# Mutations in a minibinder modelled against Cas8b1/Cst1

The starting design was an 89-residue, three-helix minibinder that lay against its target mainly through helices 1 and 3. The target was a sequence annotated as type I-B CRISPR-associated protein Cas8b1/Cst1 from Bursaphelenchus xylophilus, possibly a single domain.

Target: MKDPVNDPLAVTLFIDFLAIRAGNYEYLSDLFENYGKLKNWDMLPNFLYNVSFAYHKLFEKTGDEKWKRKEKELVKTALIRFPSFVGALVDRLGLEPSDEVKKSGHFDTKLRCPKGIRILVNIVLKHSFDFWSQGYQLKWLQENATEFSKHLKEYRKEVTEWDAQ

Starting binder: LLRKVAIRQLKVSYDILRELLNEVDDDEDDDDEVTRDLRRRLRDVLDGIEDVIRRLRDNPDGIDRDMMRKFRRLANDTNEVMVRFARYF

Backbone model:
Amino acid sequence: MKDPVNDPLAVTLFIDFLAIRAGNYEYLSDLFENYGKLKNWDMLPNFLYNVSFAYHKLFEKTGDEKWKRKEKELVKTALIRFPSFVGALVDRLGLEPSDEVKKSGHFDTKLRCPKGIRILVNIVLKHSFDFWSQGYQLKWLQENATEFSKHLKEYRKEVTEWDAQ
Amino acid sequence: LLRKVAIRQLKVSYDILRELLNEVDDDEDDDDEVTRDLRRRLRDVLDGIEDVIRRLRDNPDGIDRDMMRKFRRLANDTNEVMVRFARYF
Repeated sequence: MKDPVNDPLAVTLFIDFLAIRAGNYEYLSDLFENYGKLKNWDMLPNFLYNVSFAYHKLFEKTGDEKWKRKEKELVKTALIRFPSFVGALVDRLGLEPSDEVKKSGHFDTKLRCPKGIRILVNIVLKHSFDFWSQGYQLKWLQENATEFSKHLKEYRKEVTEWDAQ
Repeated sequence: LLRKVAIRQLKVSYDILRELLNEVDDDEDDDDEVTRDLRRRLRDVLDGIEDVIRRLRDNPDGIDRDMMRKFRRLANDTNEVMVRFARYF
């Protein structure tokens, strides 16, 4: 994959799944920054988690703090809007979440999730399970969920605003 | 070569959208306008994917400008369905 504007595959459906599996993190980040707001990709769990991870990988590669700031902000949004993605992944693997995540209740897959979001998250997870169940990606998710849980009081307003939609 | 990759990705996309349609069809609230709209949109996108796959198989010389326009329309329609599903269903 090369230039997103001129790549025929850039117009394929669910391009983020293809990009993240190929490790094309610069391509995915460029795509999101050029089209994400226009196409409302921040309303979709697949894009929020996949692009957040792409930003993480770009920070690891470059050391440029802009990618760390982008990662922190976007993964926060993902955990606010689609916490059941992490909860469902951990449940399917038969793993225990951290004490902070358990006590928060925020990642409980059975509570306060509109059916459309619940169904979408489960299908998105099913089709990206091989990627997210790998040790590095799983550790990254669980660490971010734990850190989010420690600061949940600070995010409560944003959670309430999202849930009210 | 590019054609084969596009067909494979379209098949994966078809599977995802078919599963969403199955969830909409399993919803007993068939009178709901949102449910009817999502079902219609999902069926239209699935039909479009099948049509594009057929066209790609019939045109072994690659992806032309008309095919790119169909891809873009299909990608936009799919994105709208996904966002409406997450927001309103």

Both helices converged on a hydrophobic patch around target Phe14, while acidic binder residues paired with target Lys115 and Lys126. All structures and binding outcomes here were computed predictions, not measurements. Each variant was made from and compared with the working design, the best binder up to that point, and its mutations were kept only if it came out ahead.

## Variant 1

Binder Leu17, which touched target Phe14, was changed to Val, and Arg87, against target Met43, to Lys. The prediction was essentially unchanged. Val17 had no stable partner and Lys87 still met Met43, suggesting that the Leu17 contact was dispensable.

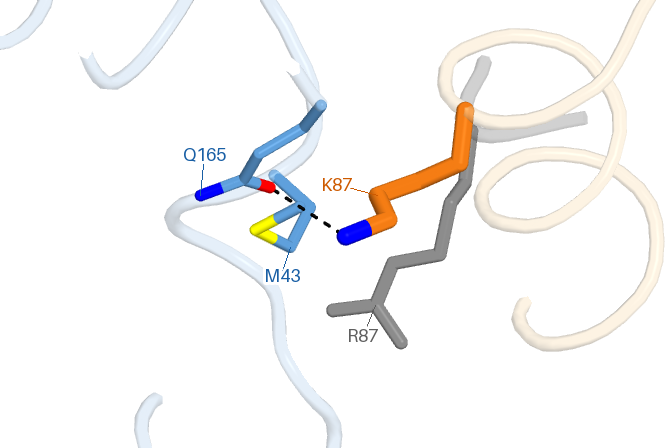
Arg87 to Lys near target Met43 and Gln165, with the old side chain gray, the new one orange and target residues blue. The close-ups each come from a single predicted structure, whose polar contacts are dashed; the text goes by what most predictions agree on, which may be fewer bonds.

## Variant 2

Met68 to Lys replaced a side chain resting on target Pro8 and Val11. The variant came out level. Lys68 held neither contact, but binder Arg87 reached target Trp162 and Gln165, possibly compensating.

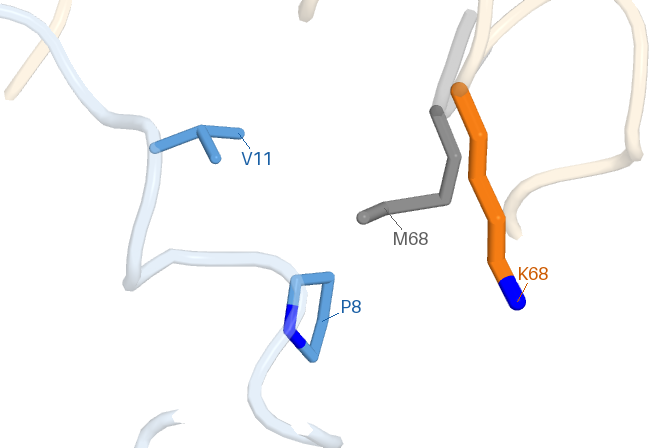
Met68 to Lys, with target Pro8 and Val11.

## Variant 3

Thr78 to Ile, at a contact with target Phe14, was combined with Arg87 to Lys, beside target Met43. The pair fell far behind in the prediction. Ile78 met target Leu13 instead, Lys87 kept its partner, and binder Ala75 gained target Val11. Because Lys87 had been tolerated in variant 1, the larger residue at 78 was the likelier cause.

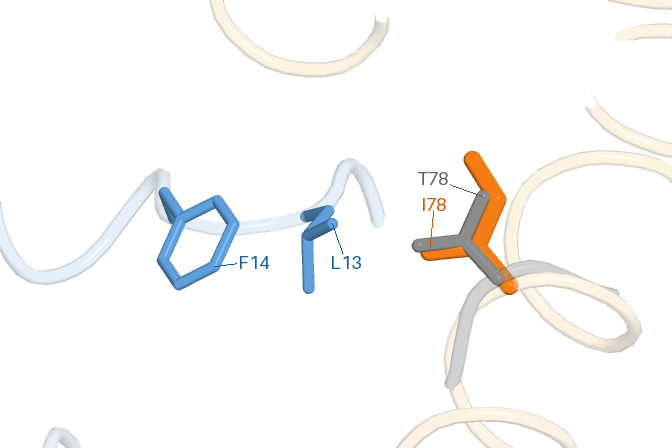
Thr78 to Ile, with target Leu13 and Phe14.

## Variant 4

Ser13 to Ala accompanied Ile49 to Tyr. Both original residues touched target Leu13; the serine also hydrogen-bonded to its backbone and contacted target Phe14. This variant came out behind. Ala13 retained only Phe14, Tyr49 met target Thr12, and the binder shifted. Either the missing hydroxyl or the bulky ring could have been responsible.

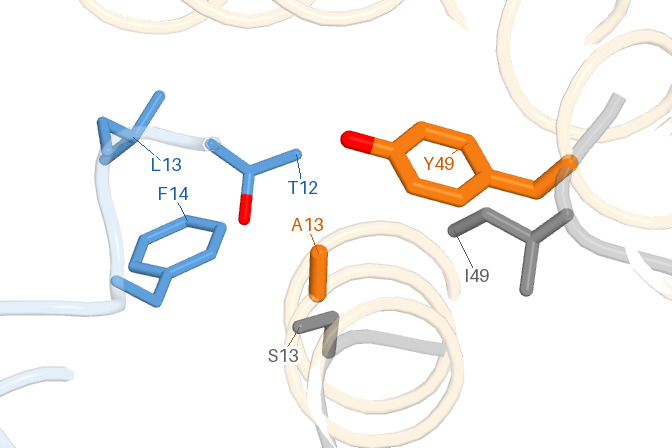
Ser13 to Ala and Ile49 to Tyr, with target Thr12, Leu13 and Phe14.

## Variant 5

Ile16 to Leu altered a contact with target Phe14, Phe17 and His127, and Leu17 to Phe another with Phe14. The prediction placed the pair behind. Binder Phe17 added target Leu13, but Leu16 exchanged target Phe17 and His127 for Ile123. Isoleucine's shape may have suited that aromatic cluster better, although neither mutation was tested alone.

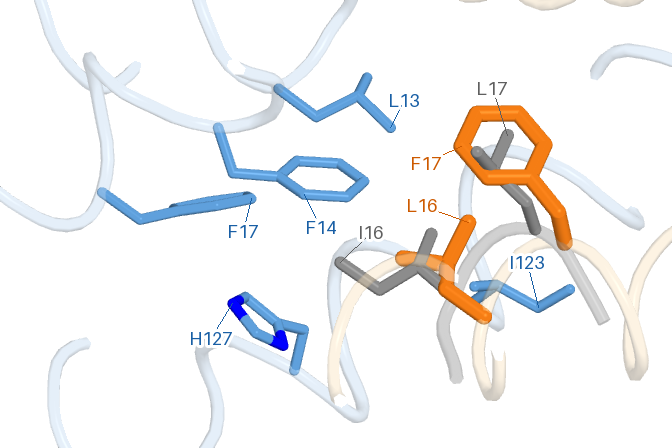
Ile16 to Leu and Leu17 to Phe, with target Leu13, Phe14, Phe17, Ile123 and His127.

## Variant 6

Glu23 to Asp shortened a side chain lying against target Ile119. It came out far behind. Asp23 kept both the charge and the partner, so the contacts did not explain the loss.

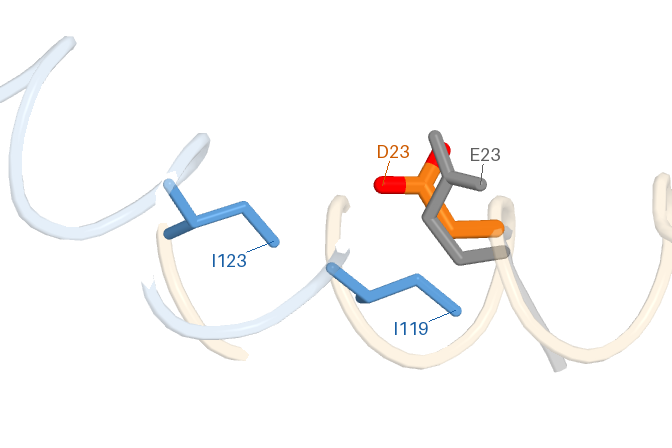
Glu23 to Asp, with target Ile119 and Ile123.

## Variant 7

Leu2 to Met and Met68 to Ile changed two residues that shared target Pro8 and also touched target Leu9 and Val11, respectively. The result was about even. Met2 made no lasting contact, Ile68 kept only Pro8, and binder Ala75 picked up Val11. This edge of the interface appeared tolerant.

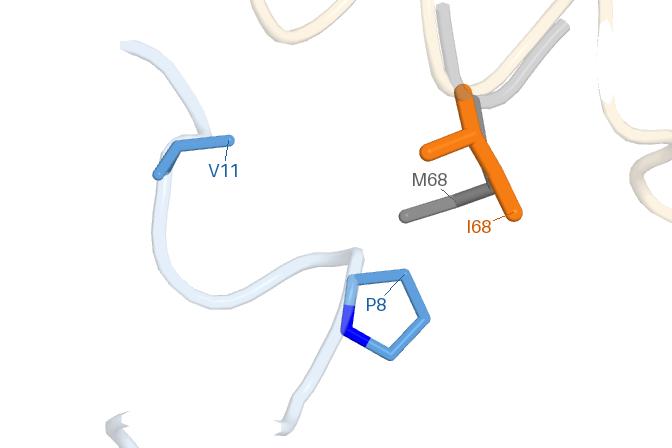
Met68 to Ile, with target Pro8 and Val11.

## Variant 8

Leu74 to Met affected a residue that only grazed target Leu13. The variant finished behind the working design. Met74 was equally peripheral, leaving no clear explanation at the interface.

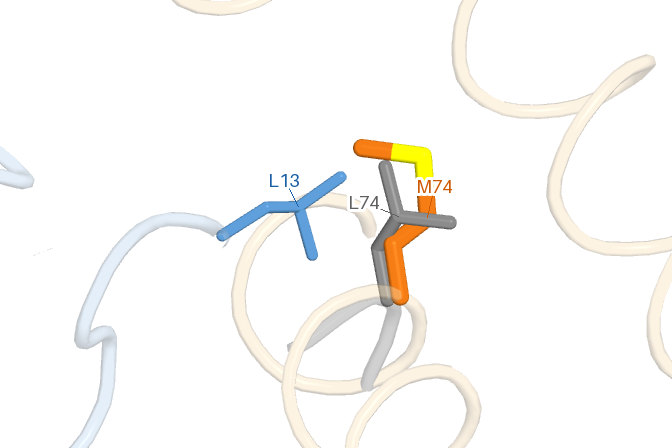
Leu74 to Met, with target Leu13.

## Variant 9

Asp29 to Glu lengthened a loop residue with no regular target partner. The prediction hardly moved. Glu29 formed a salt bridge with target Lys115, which perhaps added little because binder Asp27 already paired with that lysine.

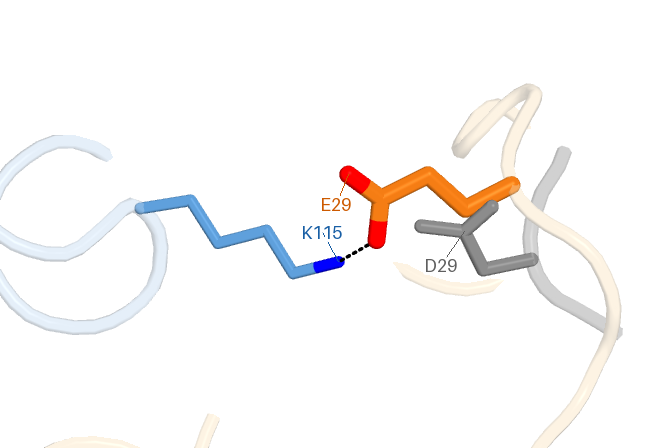
Asp29 to Glu, with target Lys115.

## Variant 10

Ala75 to Ser added a hydroxyl where the binder brushed target Val11 and Leu13. Neither design came out ahead. Ser75 rested on Val11 and hydrogen-bonded to its backbone, a gain possibly offset by the cost of removing the hydroxyl from water.

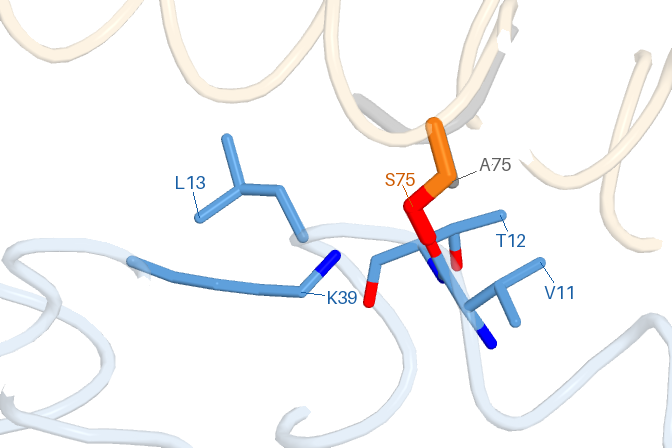
Ala75 to Ser, with target Val11, Thr12, Leu13 and Lys39.

## Variant 11

Glu19 to Gln and Asp27 to Tyr replaced the acids paired with target Lys126 and Lys115, respectively. Glu19 also touched target Ile123 and hydrogen-bonded to target His127. The variant landed far behind. Gln19 kept only Ile123, Tyr27 lay against target Lys115 and Ile119, and binder Phe89 lost Lys115. Removing the salt bridges and hydrogen bond was a plausible cause, though this pair could not apportion it.

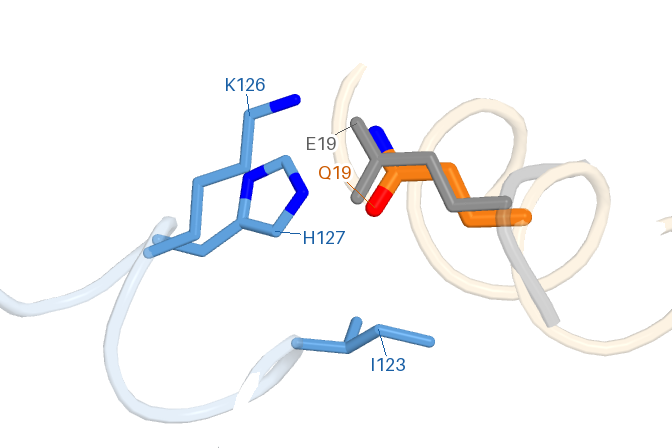
Glu19 to Gln, with target Ile123, Lys126 and His127.

## Variant 12

Ser13 to Val was paired with Leu74 to Tyr. The serine touched target Leu13 and Phe14 and bonded to the Leu13 backbone, whereas Leu74 only skimmed Leu13. In the prediction, this variant trailed by a wide margin. Val13 contacted Phe14 alone, and Tyr74 found no consistent partner. The lost hydrogen bond, poorly accommodated bulk, or both may have contributed.

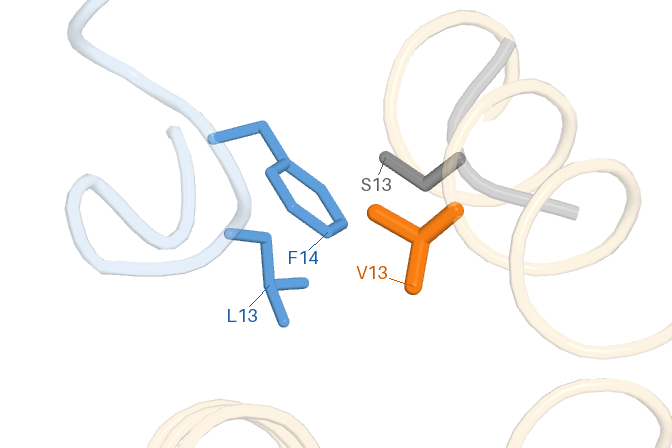
Ser13 to Val, with target Leu13 and Phe14.

## Variant 13

Gln9 to Leu replaced a residue hydrogen-bonded to the backbone of target Leu13 and Phe14, and Phe89 to Val one lying over target Lys115, Gly116 and Ile119. The pair came out ahead and entered the working design.

Binder Leu9 nestled against target Phe14, Ile15 and Leu18, while Val89 met target Pro114. The binder shifted, gaining contacts that included a salt bridge from its Arg72 to target Asp7, while its Val83 left target Met43 and Leu44. Burying nonpolar surface plausibly outweighed the lost hydrogen bonds, but neither mutation could be credited alone.

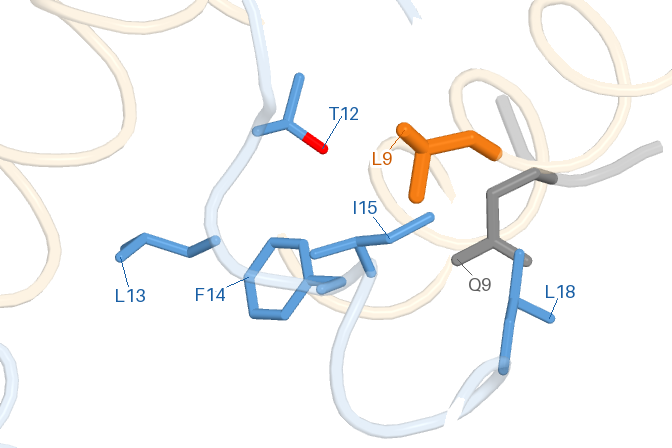
Gln9 to Leu, with target Thr12, Leu13, Phe14, Ile15 and Leu18.

## Variant 14

Val83 to Ile enlarged a residue that now touched only target Asn40. It finished level with the new working design. Ile83 added target Met43 and Leu44, but losses elsewhere, including the binder's Arg72 salt bridge, may have cancelled the benefit.

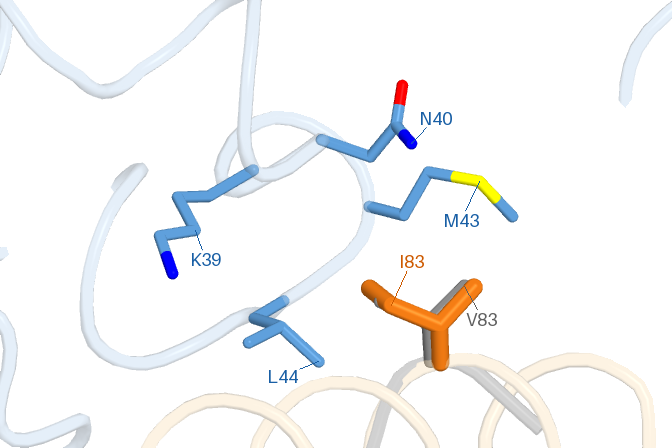
Val83 to Ile, with target Lys39, Asn40, Met43 and Leu44.

## Variant 15

Glu19 to Asp shortened the acid that engaged target Ile123, Lys126 and His127. The prediction put it ahead, and it was carried forward. Asp19 preserved the Ile123 contact, the Lys126 salt bridge and the His127 hydrogen bond. Binder Leu9 and Ser13 gained target Leu13 and binder Glu23 gained Ile123, although the Arg72 salt bridge was among the contacts lost. A shorter acid may have let helix 1 settle closer.

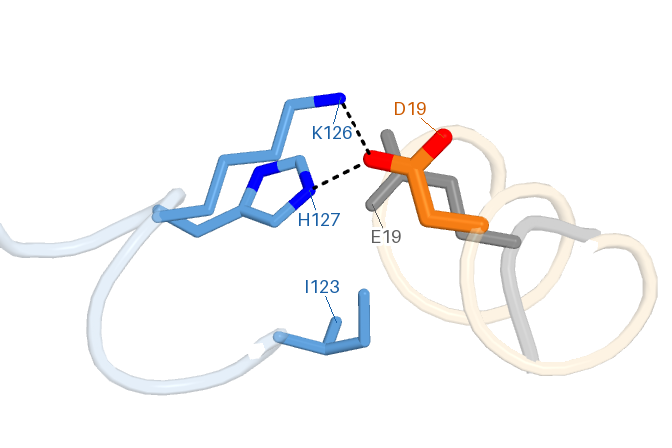
Glu19 to Asp, with target Ile123, Lys126 and His127.

## Variant 16

Ser13 to Gly removed a side chain touching target Leu13 and Phe14, and Met82 to Ile replaced one spanning target Phe14, Leu44 and Leu120. Together they came out far behind. Gly13 scarcely reached Phe14, and Ile82 contacted only target Leu13 and Leu44. Glycine may have destabilized the helix, and isoleucine probably lacked methionine's reach; the effects were not separated.

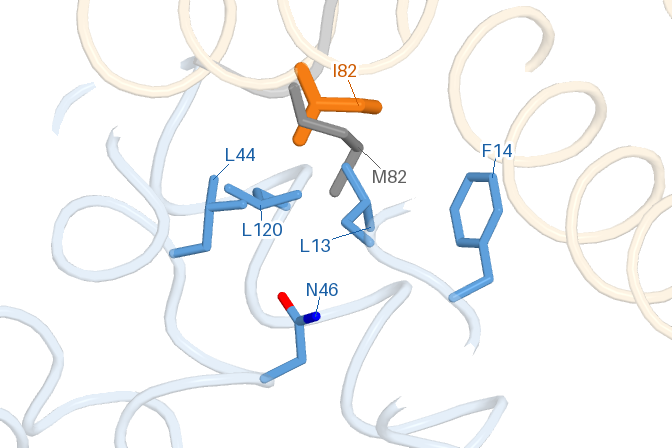
Met82 to Ile, with target Leu13, Phe14, Leu44, Asn46 and Leu120.

## Variant 17

Leu74 to Glu placed a charge at a marginal contact with target Leu13. This variant fell behind. Glu74 did not engage the target, and binder Leu9 and Ser13 lost contacts in the hydrophobic patch. Since the Met and Tyr variants also trailed, Leu74 may have supported the binder's own helix packing.

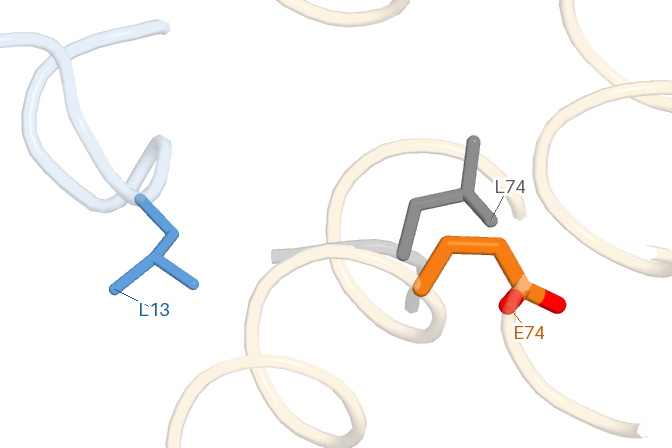
Leu74 to Glu, with target Leu13.

## Variant 18

Asp27 to Leu replaced the loop acid paired with target Lys115. The two designs were about level, and Asp27 stayed. Leu27 leaned against the lysine without a salt bridge, suggesting that this charge was replaceable and that the loss in variant 11 owed more to position 19.

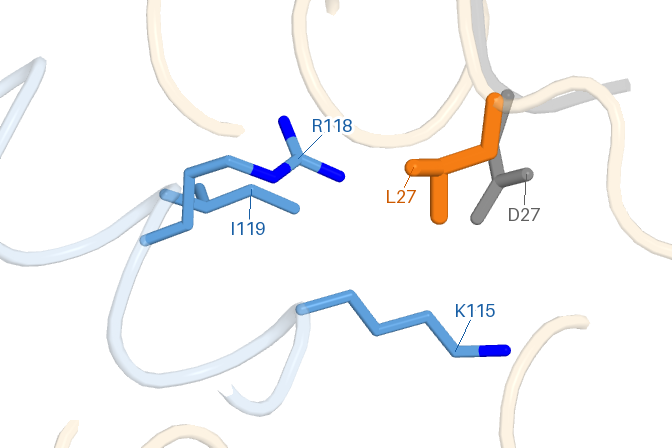
Asp27 to Leu, with target Lys115, Arg118 and Ile119.

## The resulting design and the target's preferences

The best design was variant 15, carrying Gln9 to Leu, Glu19 to Asp and Phe89 to Val. It came out far ahead of the start in the prediction, with a confidently modelled interface.

Final binder: LLRKVAIRLLKVSYDILRDLLNEVDDDEDDDDEVTRDLRRRLRDVLDGIEDVIRRLRDNPDGIDRDMMRKFRRLANDTNEVMVRFARYV

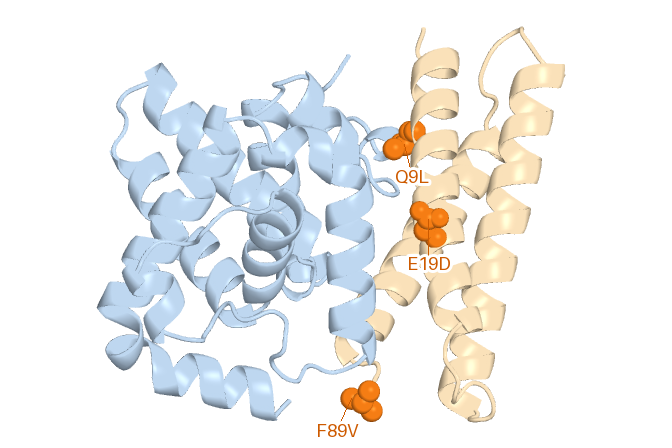
The final complex, with the target pale blue, the binder pale orange and side chains differing from the start as orange spheres.

The predictions favored nonpolar side chains around target Phe14, namely binder Leu9, Ile16 and Met82, alongside the small, hydroxyl-bearing Ser13 and Thr78. These preferences came from paired mutations, including Leu9 with Val89. Single mutations supported a short acid at binder position 19, facing target Lys126 and His127, the longer Glu at 23, and Leu at 74. Binder Asn76 and Asn79 hydrogen-bonded to target Lys39, and Asn79 also to target Trp41, but neither was varied.

Variants that neutralized position 19, shortened 23, or replaced Ser13, Ile16, Leu74, Thr78 or Met82 were disfavored. Binder positions 2, 27, 29, 68, 75, 83 and 87 tolerated substitution, but added contacts there brought no predicted gain in binding. Overall, the predictions favored a close fit at the hydrophobic patch and acids of suitable length along helix 1.